Researcher: The target is a bacterial DUF2442 domain-containing protein.

Target sequence: MKWQEWTSAADNASLWQGREEKGLLKAEHLSDYVLRLWFQDGLDVSLYELDFYPLVVEENPGGVFAPLKDKERFQQVRGEYALIWPNPETGAYDEHAIDIAPECVRFFCERYGNPLKVAEKRMAPS

Starting minibinder: MIKIWEFKLKDLKVKLIQYDDGTYKAIVEDKNGIYESDFSVVEIEDDIFLLVKFGKRSYLFEIKN

Backbone model:
């Protein structure tokens, strides 16, 4: 007997949209597959640490992130708007580079990331 | 058993097909045709996601089981 299961589709717009208030500002590689990520969050900056092991290592075979299993490739990340890694064939940040949209990164950060407090400068009352 | 998920966003229809051997295929349909797409299926804890690259954009769908 053949089975067909249909699940309700998740609307990309229902997750969240990265806009000027929540845009990715910077990415820093810490170790292994862990990145520290800064987002514009209105007038503030939000900071997360996120382990990309599930996206890079636990993805389906031949998925788009498979080249990043090589940690030397993974650490070449840039995060000035989207997360981007060099094209595995050319080594350049060209149109075939590996990328993740900033709204997707923020969604993963909010659900699975470790939020960190950004140090605040305060006017001491004394 | 073959499992099929269907997602819709604007004028795109996306199908994720899982075959008996556990391998996947992703198909995107727009106004102009039907295309196989680059994709990743990612399991994080108990959550499963489909990330599909179509054109110069990535689309994220949550797969409900």
């Amino acid at each position: 007997m053949k089975w067909q299961e249909w699940t309700s589709a998740a609307d990309n717009a229902s997750l969240w949209q990265g806009r000027e208030e929540k845009g990715l500002l910077k990415a820093e590689h810490l170790s292994d597959y862990v990145l520290r990520l800064w987002f514009q969050d209105g007038l503030d900056v939000s900071l997360y640490e996120l382990d990309f092991y599930p996206l890079v290592v636990e993805e389906n075979p031949g998925g788009v992130f498979a080249p990043l299993k090589d940690k030397e490739r993974f650490q070449q990340v840039r995060g000035e708007y989207a997360l981007i890694w060099p094209n595995p064939e050319t080594g350049a940040y060209d149109e075939h580079a590996i990328d993740i949209a900033p709204e997707c990164v923020r969604f993963f950060c909010e659900r699975y990331g470790n939020p960190l407090k950004v140090a605040e400068k305060r006017m001491a009352p004394s | 058993m073959i499992k099929i998920w269907e997602f819709k966003l604007k004028d795109l229809k996306v199908k994720l097909i899982q075959y008996d051997d556990g391998t996947y295929k992703a198909i995107v349909e727009d106004k102009n045709g039907i295309y196989e797409s680059d994709f990743s299926v990612v399991e994080i804890e108990d959550d499963i996601f489909l990330l599909v690259k179509f054109g110069k954009r990535s689309y994220l769908f949550e797969i409900k089981n």

Modeller: All structures and effects on binding described here are computed predictions, not laboratory measurements.

Researcher: What does F39L/V41N do to the starting binder, our first reference?

Modeller: Binder loop residue F39 makes a backbone hydrogen bond with target V64, while V41, on strand 5, rests against target N60 and bonds to it through the backbone. The pair is predicted to be strongly deleterious. No reliable binding pose emerges. Asparagine suits strands less well than valine and may loosen that pairing, though either substitution could be responsible.

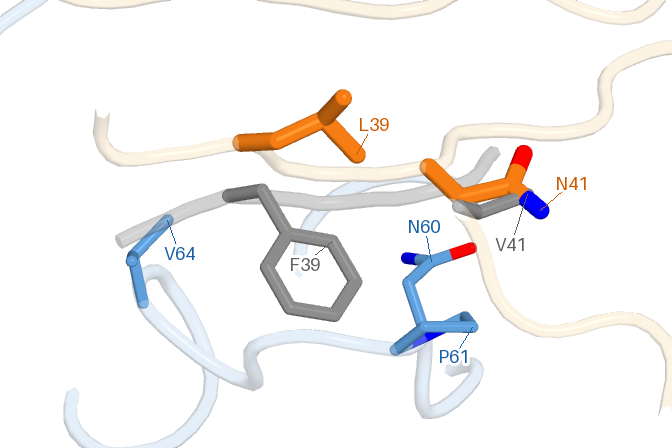
V41N and F39L near target N60, P61 and V64, with old side chains gray, new ones orange and target residues blue. In every panel, a dashed line is a polar contact in that particular model; the text goes by what most predictions agree on, which may be fewer bonds.

Researcher: And D47Y, on strand 6?

Modeller: Binder D47 forms a salt bridge with target R111 and a hydrogen bond with target Y112. Tyrosine here is predicted to be highly deleterious, leaving the binder without a credible placement. A bulky, uncharged ring cannot keep the salt bridge, so the small carboxylate probably matters.

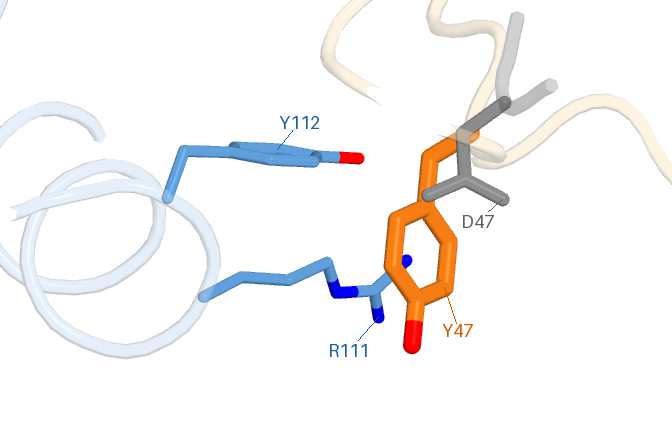
D47Y, laid onto the reference pose, beside target R111 and Y112.

Researcher: How does S40T/F61L fare?

Modeller: S40, on strand 5, hydrogen-bonds to target E59 and the V64 backbone and lies against F65. Binder F61, on strand 7, only grazes target N12. The prediction is strongly deleterious, with no dependable pose. Threonine's extra methyl might crowd the serine's site, but this mutant cannot separate the substitutions.

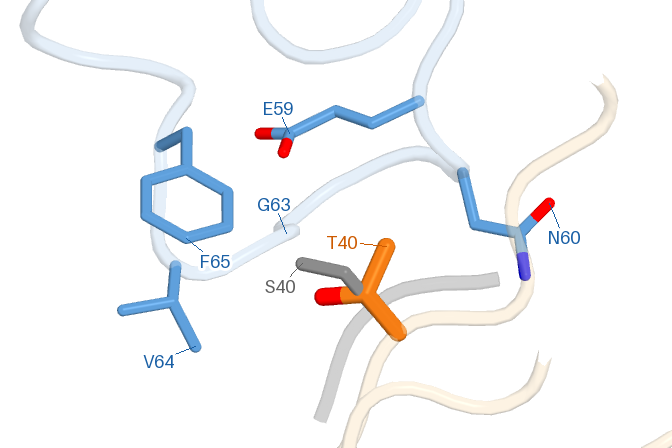
S40T among target E59, V64 and F65.

Researcher: What about W5L/L51F?

Modeller: Binder W5, on strand 1, hardly reaches target T7, and L51, on strand 6, touches target F65. This mutant is predicted to be beneficial and becomes the reference. L5 settles against target W6 and T7, F51 spans target L55, F65 and F108, and the binder's E6 backbone gains a hydrogen bond to target S8. The ring plausibly fills a hydrophobic hollow while leucine lets strand 1 sit closer.

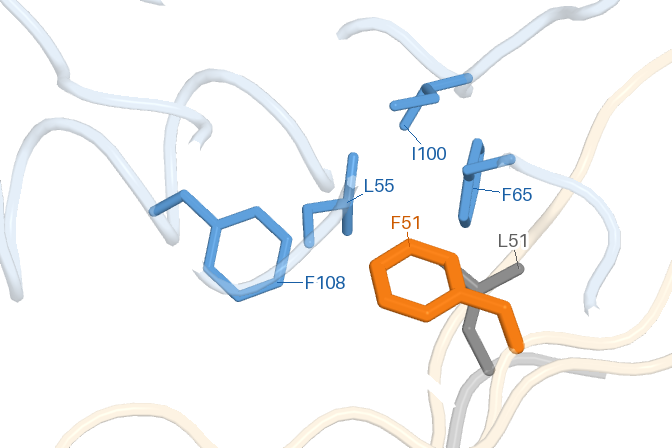
L51F with target L55, F65, I100 and F108.

Researcher: Starting from there, what does Y24Q/I44L do?

Modeller: Y24, on strand 3, leans on target W3, and I44, on strand 5, on target P54, F108 and Y112. Together the substitutions are predicted to be deleterious. Both new residues keep those partners, and Q24 adds a hydrogen bond to W3. Binder strand 1, however, trades contacts with target T7 and S8 for others farther along. That shift may be the cost, since the local contacts show none.

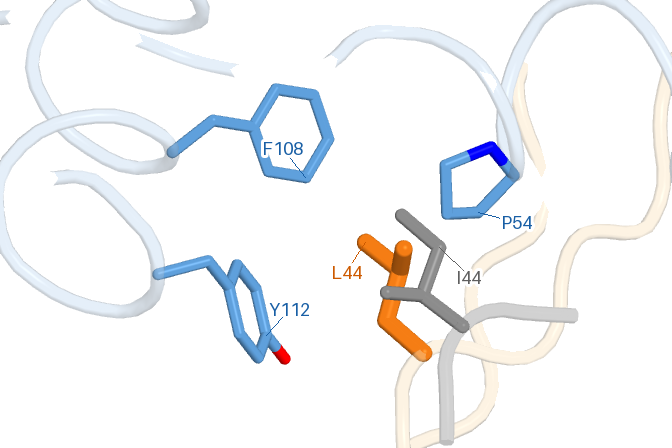
I44L against target P54, F108 and Y112.

Researcher: And I48D/R57A?

Modeller: I48, on strand 6, contacts target W6. Binder R57, on strand 7, lies along target Y81 and A101 and forms a salt bridge with D99. A strongly deleterious effect is predicted, and the binding pose becomes uncertain. Placing a charge against tryptophan and removing the arginine could each be costly.

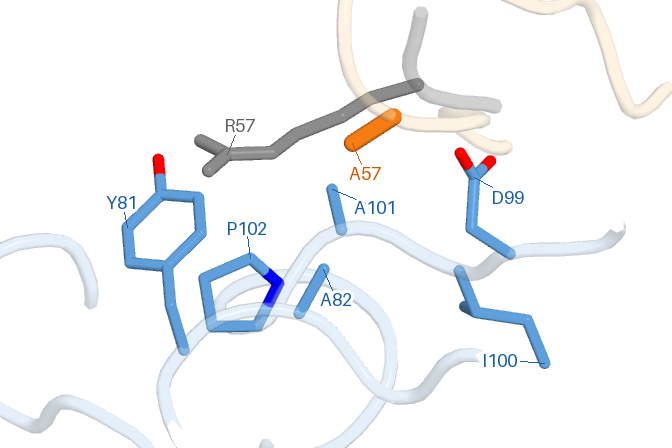
R57A near target Y81, D99 and A101.

Researcher: What happens with L5Q alone?

Modeller: Binder L5 sits against target W6 and T7, and its replacement is predicted to be deleterious. Q5 merely brushes target S8, while binder E6 and F7 lose their hold on that serine. A nonpolar side chain here seems to help seat strand 1.

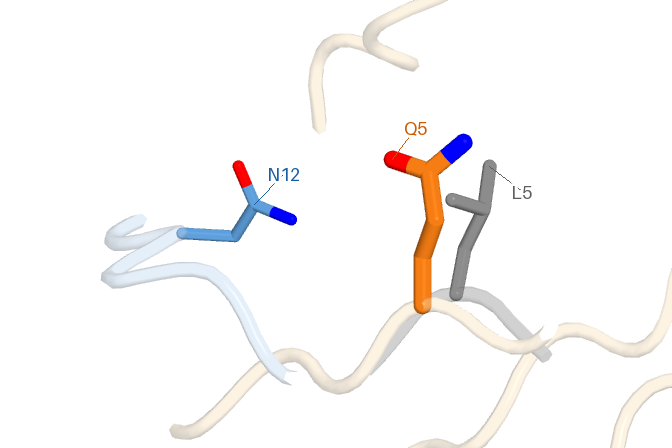
L5Q, with the old binder laid onto the new pose, near target N12.

Researcher: And K3H, on the same strand?

Modeller: Binder K3 hydrogen-bonds to the backbone of target W3, Q4 and W6. The substitution is predicted to be neutral, so the reference keeps lysine. H3 has no persistent target contact, which suggests those bonds contribute little, perhaps because water competes for them.

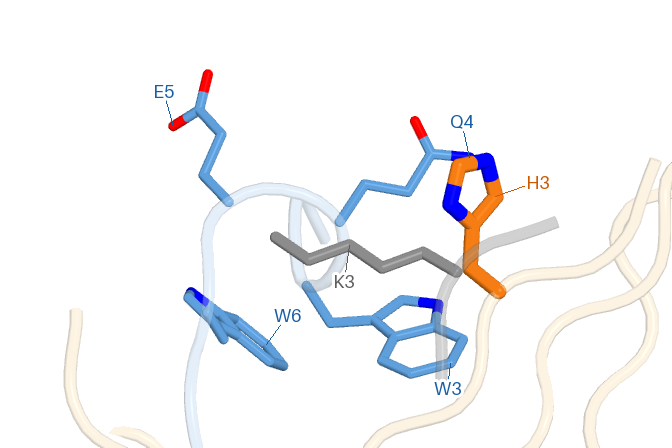
K3H beside target W3, Q4 and W6.

Researcher: How about L5F/E45I?

Modeller: This replaces the leucine touching target W6 and T7, and a loop glutamate touching target Y112. The mutant is predicted to be deleterious. Neither new residue maintains a target contact, and the bond from binder E6 to target S8 disappears. Hydrophobicity alone may not suffice at position 5, although the loop substitution could also be to blame.

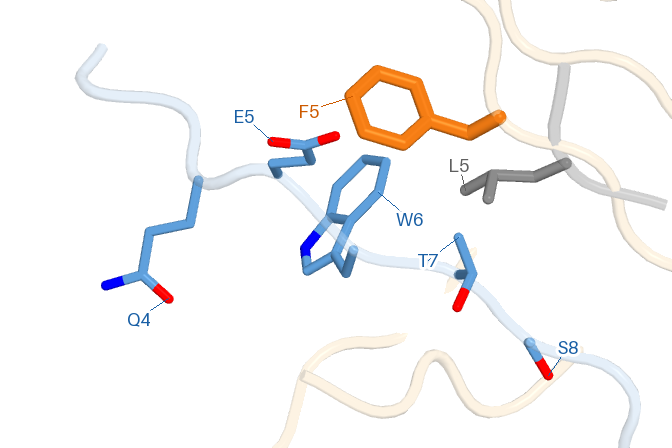
L5F alongside target W6, T7 and S8.

Researcher: What does F39W/I44V give?

Modeller: In this reference, binder F39 only skims target N60, G63 and V64, while binder I44 meets target P54, F108 and Y112. The predicted effect is deleterious. W39 rests on N60, but V44 no longer reaches F108. Valine may be too short for that patch, though its effect is not isolated.

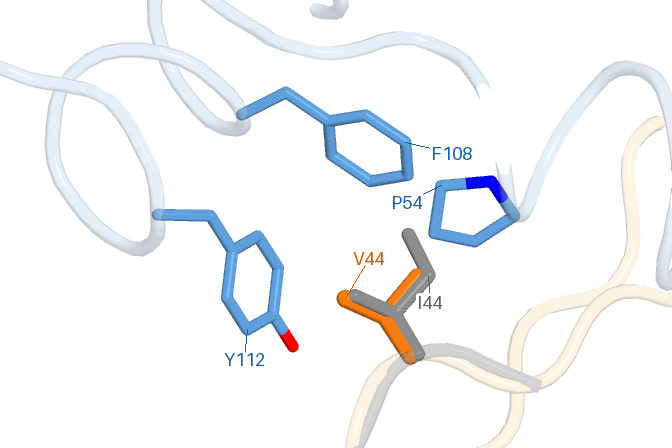
I44V facing target P54, F108 and Y112.

Researcher: And V41I/I44M?

Modeller: Binder V41 now touches target M1 and W6, with a backbone hydrogen bond to N60, and binder I44 covers the patch just described. The pair is predicted to be beneficial, and both substitutions carry forward. I41 contacts target W6, E59 and N60 and adds a backbone bond with E59, while M44 keeps isoleucine's partners. Binder F39 also regains its backbone bond with target V64. Closer pairing with this target loop is a likely reason, but neither substitution can take sole credit.

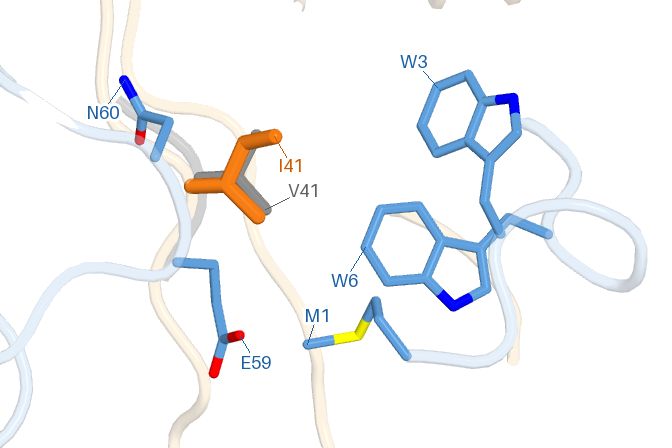
V41I among target W6, E59 and N60.

Researcher: What about L60I, on strand 7?

Modeller: Binder L60 nestles among target W16, C104, F107 and F108, and its backbone bonds to W16. Isoleucine is predicted to be deleterious. It picks up target L15 but loses F107, and binder R57 parts from target Y81 and D99, with binder K53 taking over the salt bridge. Branching nearer the backbone probably alters how the strand sits.

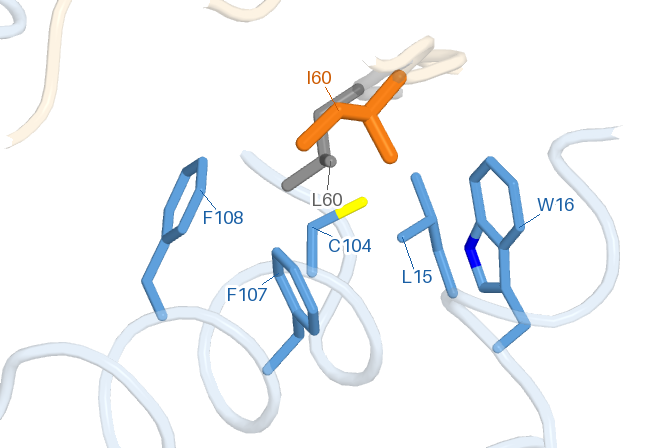
L60I with target L15, W16, C104, F107 and F108.

Researcher: What does F61L do by itself?

Modeller: Binder F61 now rests on target N12. This substitution is predicted to be beneficial and joins the reference. L61 reaches target N12 and A13, while binder F7, K10 and E62 gain contacts with target N12, W16 and A9, respectively. The smaller side chain may let this target loop approach more closely. That points toward S40T as the problem in S40T/F61L, although the background differs.

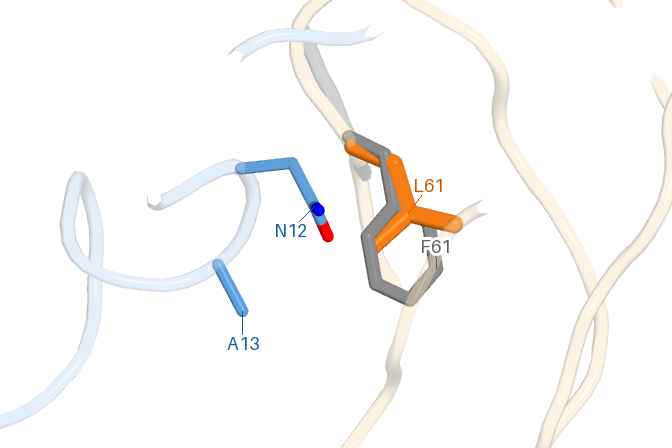
F61L next to target N12 and A13.

Researcher: And F51L/E62Y?

Modeller: Binder F51 bridges target L55, F65 and F108. E62, on binder strand 7, touches target A9 and L15 and pairs with the backbone of A9 and N12. The combination is predicted to be strongly deleterious. Y62 retains most of its predecessor's contacts, whereas L51 reaches only F65. Underfilling that hollow is a plausible cause, consistent with W5L/L51F, but position 51 never changes alone.

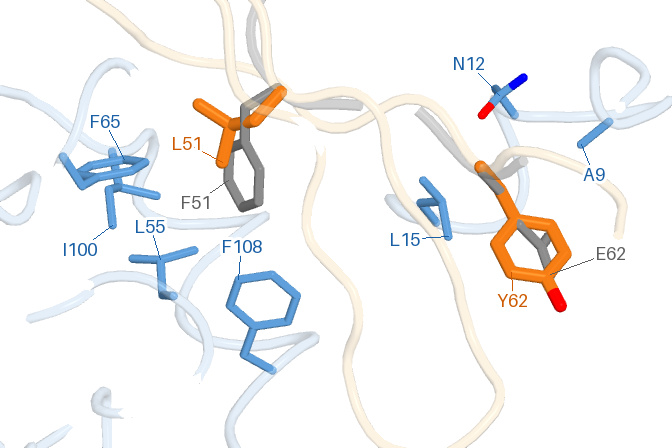
E62Y and F51L with target A9, N12, L15, L55, F65 and F108.

Researcher: How does K8R/L9E turn out, on strand 1?

Modeller: Binder K8 lightly touches target N12 and A13, and binder L9 lies against target W16. The prediction is a large deleterious effect. R8 only grazes target A9, E9 sits against target N12 and W16, and binder L60 loses its packing against W16. A carboxylate probably suits the surroundings of this tryptophan poorly, though arginine may contribute.

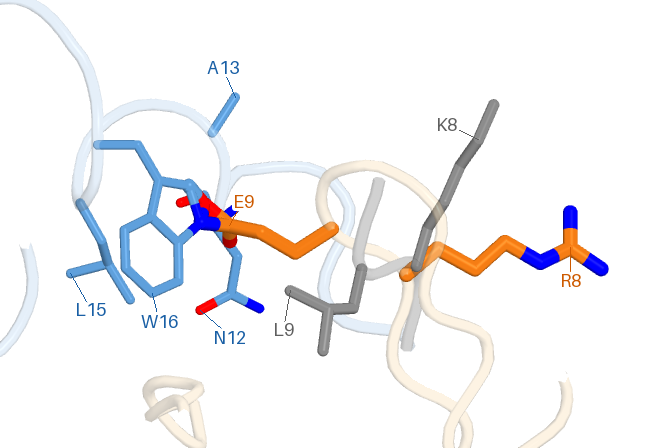
L9E and K8R near target N12, A13 and W16.

Researcher: What about E6D/E45R?

Modeller: Binder E6 bonds through its backbone to target S8, and binder E45 leans on target Y112. This mutant is predicted to be deleterious. D6 preserves the bond, and R45 even adds one to the Y112 backbone, so the local contacts do not explain the result. Elsewhere, binder F7 and E62 lose packing against target A9, N12 and L15, which might matter.

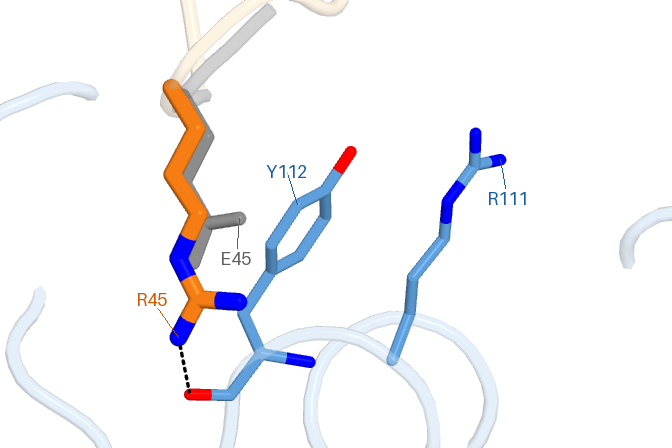
E45R beside target R111 and Y112.

Researcher: And Q18M/Y59K?

Modeller: Q18, on binder strand 2, touches target W3, while Y59, on strand 7, fits against target W16, A101 and C104. Replacing them is predicted to be severely deleterious, and no trustworthy pose results. Exchanging an aromatic ring for a charge in a largely nonpolar site is the likelier cause, though it is not isolated.

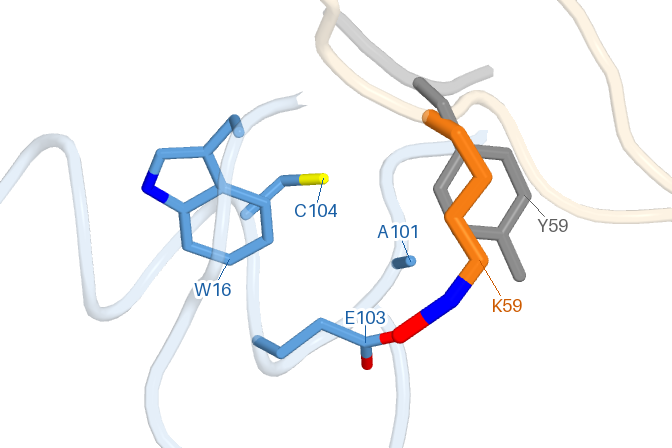
Y59K among target W16, A101, E103 and C104.

Researcher: What does L61F/I63V do?

Modeller: On binder strand 7, L61 contacts target N12 and A13, and I63 contacts target W6. The mutant is predicted to be strongly deleterious. V63 still touches W6, but F61 loses A13, and the contacts that binder F7, K10 and E62 gain with F61L vanish. This mirror image suggests that the ring displaces the target loop, with the shorter valine possibly adding to the cost.

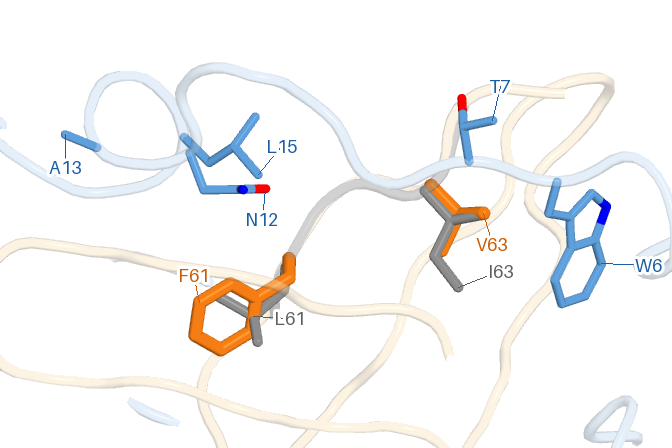
L61F and I63V with target W6, N12 and A13.

Researcher: Which design is best overall?

Modeller: The one carrying W5L/V41I/I44M/L51F/F61L. It is predicted to be far better than the start, and its interface is modelled with confidence.

Final sequence: MIKILEFKLKDLKVKLIQYDDGTYKAIVEDKNGIYESDFSIVEMEDDIFLFVKFGKRSYLLEIKN

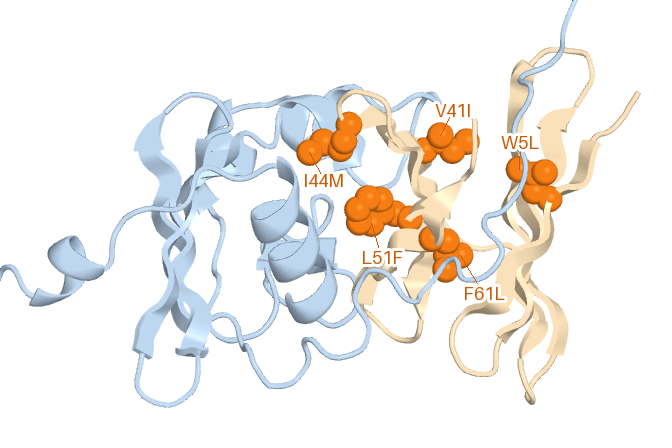
The whole final complex, with the target pale blue, the binder pale orange and side chains that differ from the start as orange spheres.

Researcher: So what does this target want from a binder?

Modeller: The predictions favor well-fitted hydrophobic side chains over the target's helical face, formed by P54, L55, F65, C104, F107, F108 and Y112. Binder M44, F49, F51 and L60 cover it, with an aromatic ring apparently preferred at 51 and leucine preferred to isoleucine at 60. At its edges, the favored design keeps binder D47 opposite target R111 and binder R57 opposite target D99.

They also favor side chains that let binder strands lie close to the target's loops. Binder F39, a small polar S40 and a branched I41 hydrogen-bond along the target stretch from E58 to V64. Leucines at binder positions 5 and 61 suit the target's N-terminal loop, where binder I48 and I63 meet target W6, and binder L9 and Y59 meet target W16.

Single substitutions argue against tyrosine at binder position 47, glutamine at 5, isoleucine at 60 and phenylalanine at 61. With less certainty, since the evidence comes from pairs, the predictions also favor leaving binder S40 and R57 intact, avoiding shorter side chains at 44 and 63, and keeping new charges away from the target's tryptophans.